Q: What chemical problem does this site pose for a binder?

A: It mixes exposed aromatic rings with charged side chains, so a partner has to cover greasy surface without stranding a charge. The target is an HTH dtxR-type domain-containing protein from a marine sediment metagenome, possibly just one domain of it. Every structure and outcome here is a prediction, with no measured affinity behind it.

Q: The target sequence is: MEEDNKLSATLEDYLEAIKMLCDKKGFARVKEISKMLNVEMPSVNSAIKRLKKKGLILYEKYGYVELTSNGNIIARKIYNRHENIKVFFEKLLNIDSEIAEEDACKIEHSISEYTFNRVLSFLNFLNEYPEINKSIFDSFKLFLEIESKTENKE

The starting minibinder, 74 residues long, is: MSRLAFQYLLQIAEGFSSGKMSLEEANSELNDFKEDFEMFADDPDPEVEKAYDKLLKLLARGDKGAYAAIKAFQ

Structure prediction before any mutation:
Amino acid sequence: MEEDNKLSATLEDYLEAIKMLCDKKGFARVKEISKMLNVEMPSVNSAIKRLKKKGLILYEKYGYVELTSNGNIIARKIYNRHENIKVFFEKLLNIDSEIAEEDACKIEHSISEYTFNRVLSFLNFLNEYPEINKSIFDSFKLFLEIESKTENKE
Amino acid sequence: MSRLAFQYLLQIAEGFSSGKMSLEEANSELNDFKEDFEMFADDPDPEVEKAYDKLLKLLARGDKGAYAAIKAFQ
């Protein structure tokens, strides 16, 4: 029955933002969520009502929220998905950390569970073979440098 | 007493008392708390208001005993 309980990409972004703030200081402020996601306060309040109805957050007076146990479990899964996609971009595609962060945010909600599990398997494979991991990273970095010089000679 | 609101006040007091926050930073955070309090106060909490007033006075005189004083509200 997961389809009825599936979070929209927007609500996943809110839940992830709340987790990041809660990990820092134990709770999130509506104003901080608004700033982090660059959205207006009424939109934040709407998302918070929906997350509360789903049992994922607790709302207290003065615009302060924290994750429930279930909210923390789901937020951790969303965060883990984001981080592994970012690592894939950084380590395998040699993408700058800031760009990898932005692109992970864009794609993490669209990629199928099947494809994400294959990303995890590949990263686990590389972790088990650190010499292969280093060789791939270094060789691709060199290939990109050579490709750039070849383009300039044309 | 509203737990998260009091936790925020306690974190400000701790940051100032420990030296992790300057006086200017602590006053800025306390002003942010006041704005939240005024913006979202449908059902005010008198104990939180007392703790806020106490912390405001302590910061006004730079009292490094702020953490201990606010913690005593528990």

How do they meet?

A: The binder's first two helices and the loop after them cover the target's Phe27, Tyr62 and Tyr64. Around those rings lie the target's basic Arg29, Lys31 and Lys61, and its acidic Glu60 and Glu66.

Q: What does V48I do to the binder?

A: Affinity is expected to stay about the same. Val48, in the third helix, only grazes the target's Tyr62, and the slightly larger isoleucine does likewise. The binder's Asp45 gains contact with that ring, but the starting design remains the current lead.

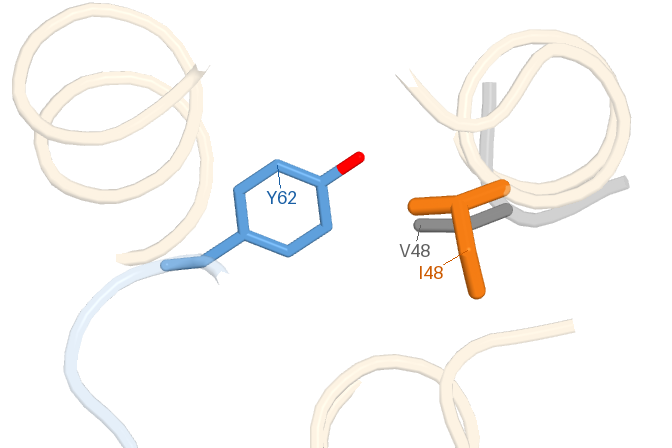
V48I beside the target's Tyr62, with the old side chain gray, the new one orange and target residues blue. Dashes in these pictures mark polar contacts in a single prediction; the text counts only contacts that most of the models share.

Q: How does L4T + D45N fare?

A: It is expected to reduce affinity sharply, and its placement is uncertain. Leu4, in the first helix, nestles among the target's Phe27, Glu60, Tyr64, Val65 and Glu66, while the loop residue Asp45 hydrogen-bonds to the backbone of Tyr62. Small, polar threonine probably fills the leucine's place poorly, though either edit could be responsible.

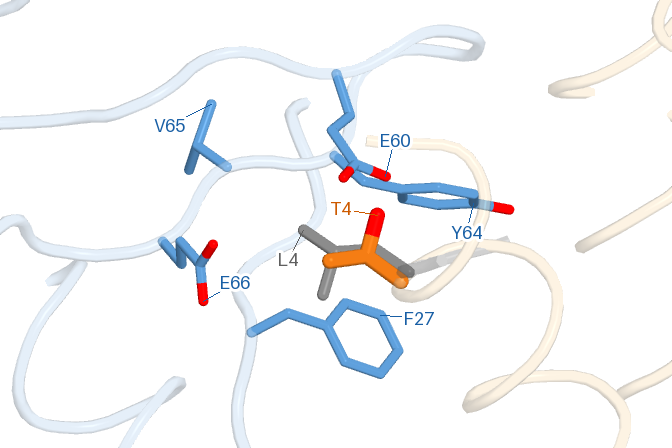
L4T, laid onto the earlier design's pose, with the target's Phe27, Glu60, Tyr64, Val65 and Glu66.

Q: What about A5M?

A: This edit is expected to reduce affinity. Ala5, also in the first helix, lies against the target's Tyr62 and Tyr64. The variant has no reliable pose, but a plausible reading is that the rings leave too little room for methionine.

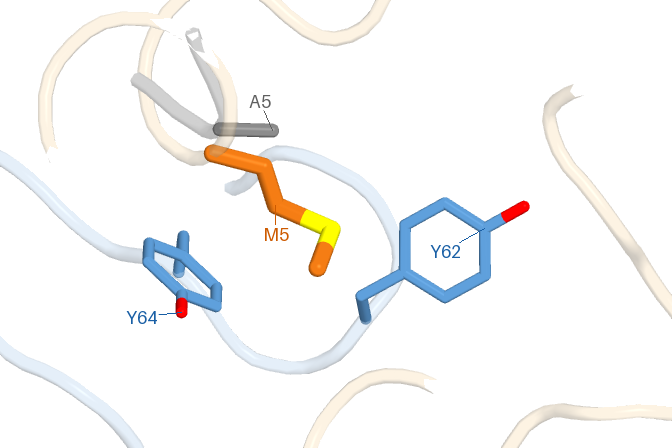
A5M with the target's Tyr62 and Tyr64.

Q: And Y8A + E35K?

A: A large reduction in affinity is expected, with no dependable binding geometry. Tyr8 in the first helix rests against the target's Phe27, Arg29 and Tyr64, and Glu35 in the second forms a salt bridge with Lys31. Alanine removes a broad ring and lysine reverses a matched charge, so both may contribute.

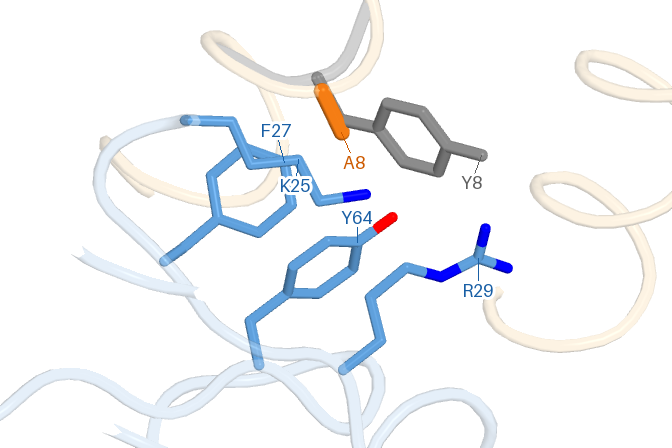
Y8A with the target's Lys25, Phe27, Arg29 and Tyr64.

Q: What happens with E35L alone?

A: It is expected to reduce affinity, and the model cannot place the variant with confidence. Leucine has no charge to offer the target's Lys31, which suggests that the glutamate's salt bridge is useful.

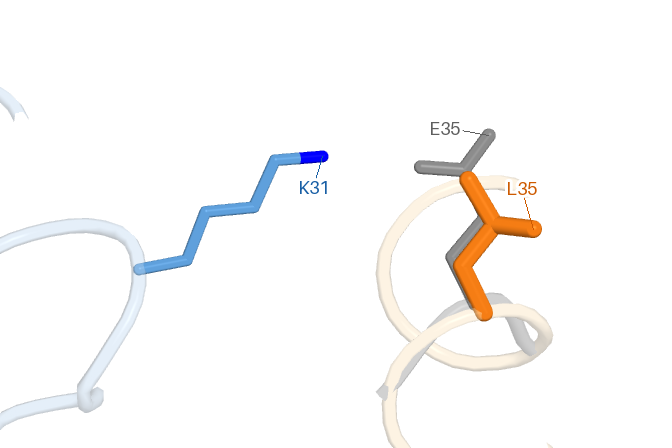
E35L with the target's Lys31.

Q: What is the outcome for Q7K?

A: It is expected to enhance affinity, and the variant becomes the current lead. Gln7, in the first helix, hydrogen-bonds to the backbone of the target's Lys25 and touches Phe27. Lysine merely brushes Lys25, Gly26 and Phe27, so the contacts do not explain the gain.

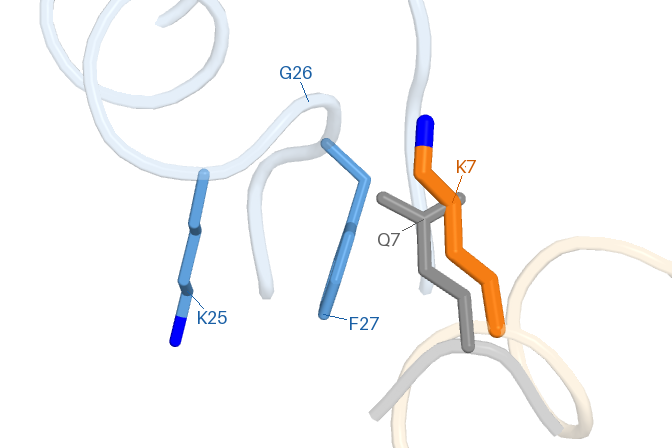
Q7K with the target's Lys25, Gly26 and Phe27.

Q: With Lys7 in place, what does D32Y do?

A: Expected affinity falls steeply, and the pose is unresolved. Asp32, in the second helix, makes only glancing contact with the target's Arg29. Even so, its negative charge may suit that basic neighborhood, or the bulky tyrosine may not fit.

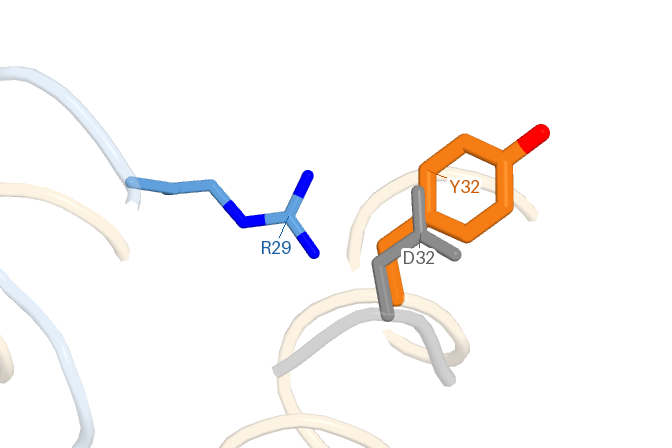
D32Y with the target's Arg29.

Q: How does D36G compare with the current lead?

A: It is expected to reduce affinity greatly. Asp36, in the second helix, forms a salt bridge with the target's Arg29 and both touches and hydrogen-bonds to Tyr64. Glycine does none of this, just skimming Tyr62, and may also loosen the helix. The binder's Ala5 loses Tyr62 and its Phe33 loses Tyr64. Asp32 picks up salt bridges to Arg29 and Lys31, and Ser2 reaches Tyr62, but these apparently cannot compensate.

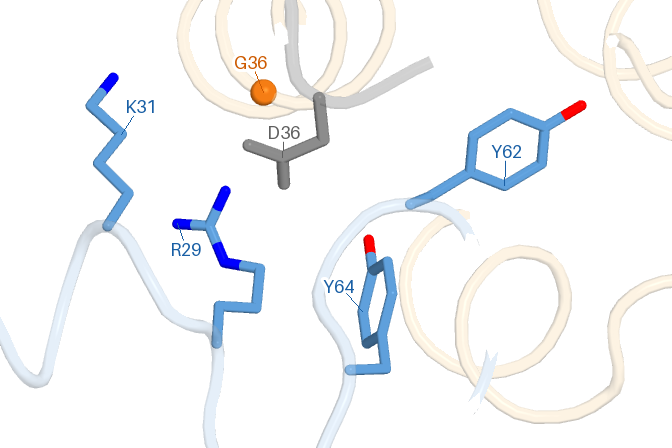
D36G with the target's Arg29, Lys31, Tyr62 and Tyr64.

Q: What comes of R3A + L4M?

A: The pair is expected to reduce affinity substantially, leaving the docking in doubt. Arg3, in the first helix, makes salt bridges with the target's Glu60 and Glu66, which alanine cannot do. Methionine stays hydrophobic but may fit between Phe27 and Tyr64 less neatly than branched Leu4. The two effects cannot be separated.

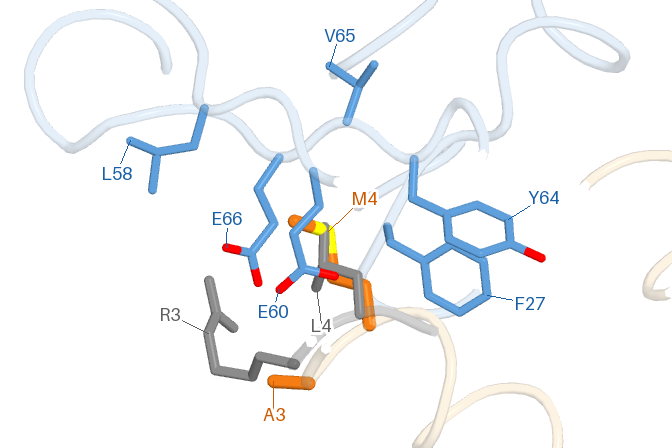
R3A + L4M with the target's Phe27, Leu58, Glu60, Tyr64, Val65 and Glu66.

Q: And F33D + F40H?

A: Much lower affinity is expected, and no trustworthy pose emerges. Both positions are in the second helix, where Phe33 meets the target's Tyr64 and Phe40 covers Val30, Met41, Tyr62 and Gly63. Making them polar probably costs hydrophobic burial, though the share of each is unknown.

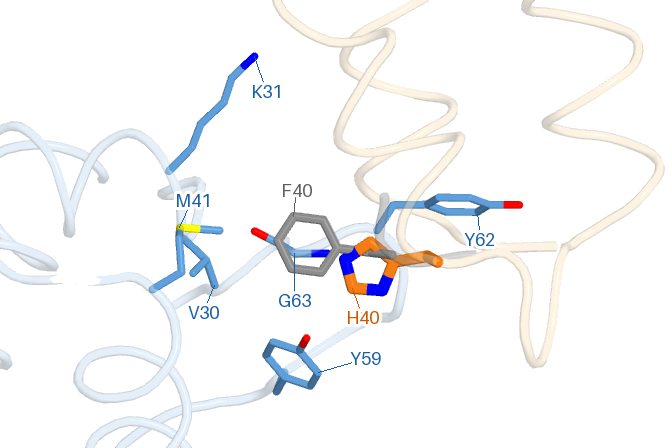
F40H with the target's Val30, Lys31, Met41, Tyr59, Tyr62 and Gly63.

Q: What does Y8R do?

A: This variant is expected to reduce affinity. Arginine keeps the tyrosine's contacts with the target's Phe27 and Tyr64, and adds a hydrogen bond to Tyr64, but it brings a positive charge close to Arg29. That repulsion, or the missing ring, seems to outweigh new salt bridges from the binder's Asp32 to Arg29 and Lys31, and closer contact between its Met39 and the target's Met41.

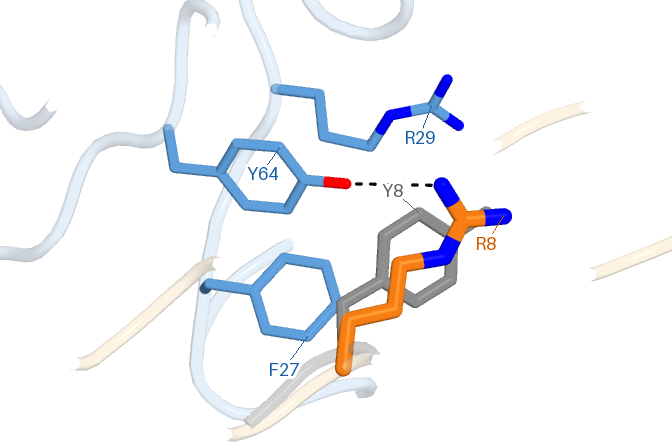
Y8R with the target's Phe27, Arg29 and Tyr64.

Q: How about K7E + E35Y?

A: Together they are expected to reduce affinity severely, and the arrangement is uncertain. Glutamate reverses the charge of Lys7, which lies lightly against the target's Lys25, Gly26 and Phe27. Tyrosine forfeits the salt bridge to Lys31, as leucine does at position 35, but the charge reversal could matter too.

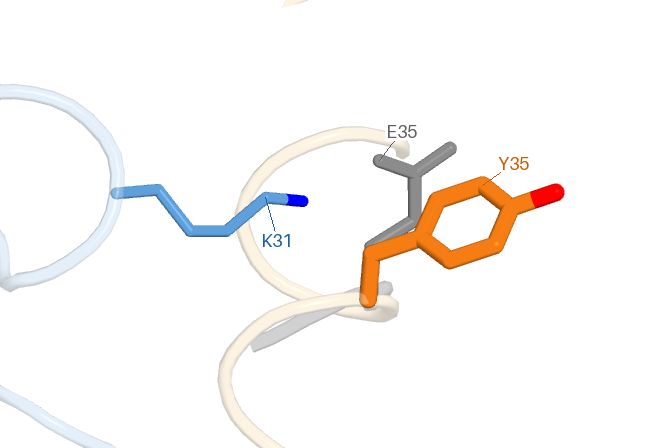
E35Y, laid onto the earlier design's pose, with the target's Lys31.

Q: What is predicted for M39E + V48I?

A: The combination is expected to enhance affinity, and both edits enter the current lead. Met39, in the second helix, hardly reaches the target's Met41, whereas glutamate forms a salt bridge with Lys31. Ile48 makes no consistent target contact, and the binder's Phe33 loses touch with Tyr64. Since V48I alone makes little difference in the starting design, the new charge pair is the likelier cause, although M39E is not tested separately.

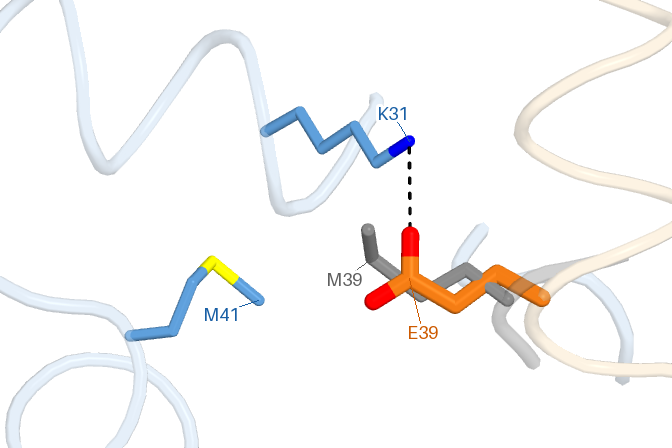
M39E with the target's Lys31 and Met41.

Q: What does F37R do on that background?

A: It is expected to enhance affinity, so this variant takes over as the current lead. Phe37, in the second helix, leans on the target's Tyr62, and arginine keeps that contact, as its long chain and flat charged tip can lie along a ring. The binder's Asp32 also settles against Arg29 in a salt bridge, and Phe33 reaches Tyr62. The gain may come partly from these neighboring adjustments.

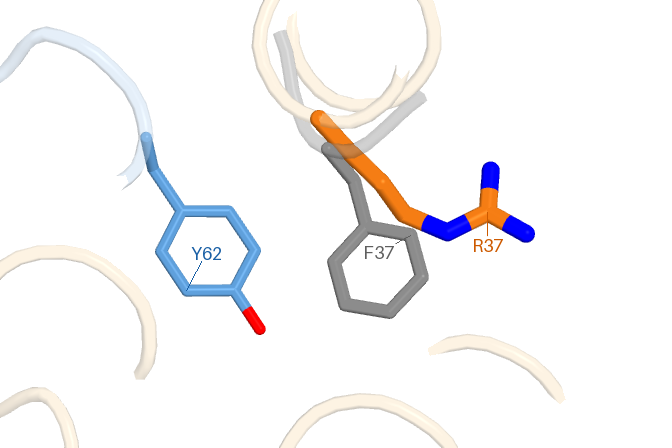
F37R with the target's Tyr62.

Q: And I48F?

A: It is expected to reduce affinity markedly. In the current lead Ile48 touches the target's Tyr62, and phenylalanine does too. However, the binder's Tyr8 and Asp32 lose close contact with Arg29, and Phe33 loses Tyr62. Salt bridges appear from Asp36 to the target's Lys31 and from Asp43 to its Lys61, along with a hydrogen bond from Glu49 to Tyr62. The larger side chain may be pushing the interface into a poorer fit.

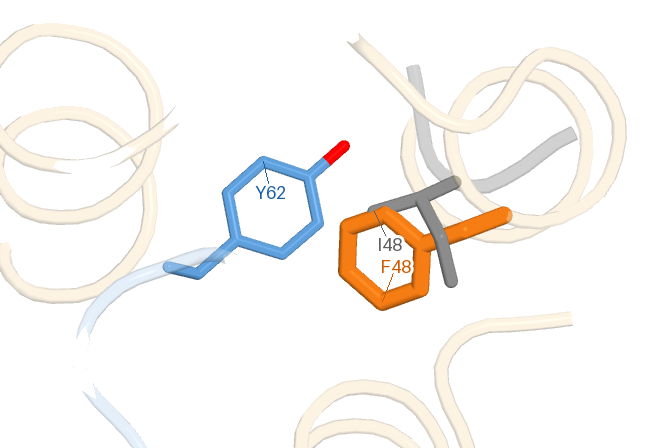
I48F with the target's Tyr62.

Q: What about I48W?

A: A large drop in affinity is expected here, with no convincing pose. Tryptophan is bulkier still, consistent with a space beside the target's Tyr62 that accepts valine or isoleucine but is crowded by a ring.

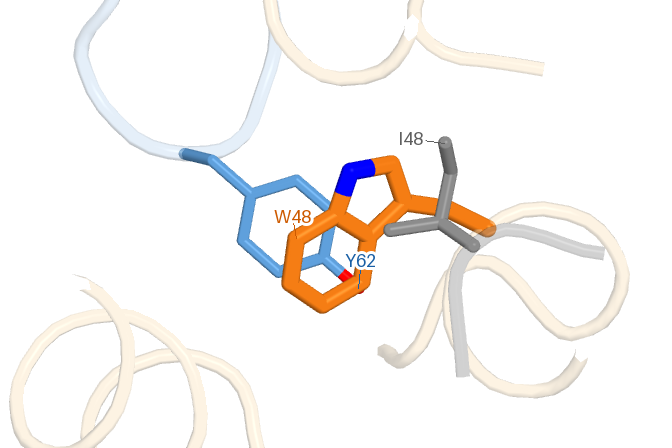
I48W with the target's Tyr62.

Q: How does D36M fare?

A: It is expected to reduce affinity heavily. Methionine lies against the target's Arg29, Lys31 and Gly63 but gives up the aspartate's salt bridge to Arg29 and hydrogen bond to Tyr64. The binder's Asp32, Phe33 and Phe40 lose close contact with Arg29, Tyr62 and Lys31, respectively. Its Asp43 gains a salt bridge to Lys61, and Asp45 and Glu49 gain contacts with Tyr62, apparently to little avail. Taken with the glycine variant, this suggests that position 36 depends on the aspartate's polar bonds.

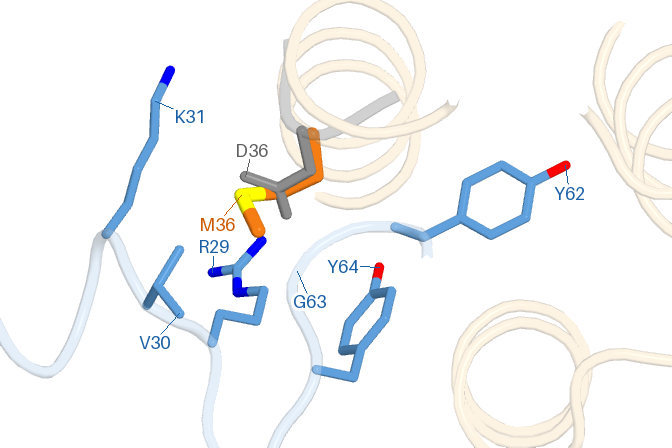
D36M with the target's Arg29, Val30, Lys31, Tyr62, Gly63 and Tyr64.

Q: Which design is best overall?

A: The one carrying Q7K + F37R + M39E + V48I. It is expected to enhance affinity greatly over the start, and its interface is predicted with confidence.

Its sequence is: MSRLAFKYLLQIAEGFSSGKMSLEEANSELNDFKEDREEFADDPDPEIEKAYDKLLKLLARGDKGAYAAIKAFQ

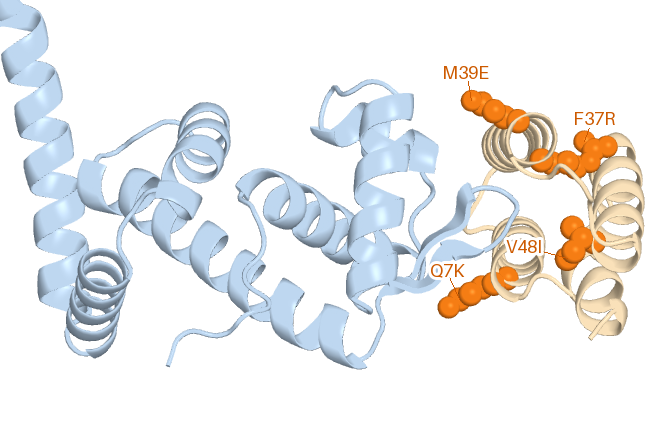
The whole final complex, with the target pale blue, the binder pale orange and the side chains that differ from the start as orange spheres.

Q: What does this target want from a binder?

A: The predictions favor close cover for its aromatic rings, bordered by matching charges. On the binder, that means leucine at 4, small alanine at 5, tyrosine at 8 and phenylalanines at 33 and 40, though positions 4, 33 and 40 are changed only in paired edits. Acidic residues at 32, 35, 36 and 39 face the target's Arg29 and Lys31, with the strongest evidence for Asp36, which also bonds to Tyr64. The binder's Arg3 complements the target's Glu60 and Glu66. Arginine is favored at 37, beside Tyr62, and lysine at 7, for reasons that remain unclear.

The predictions argue against extra bulk at 5, aromatic rings at 48, a positive charge at 8 beside the target's Arg29, and uncharged replacements for the acids at 32, 35 and 36. New contacts elsewhere do not appear to make up for disturbing these positions.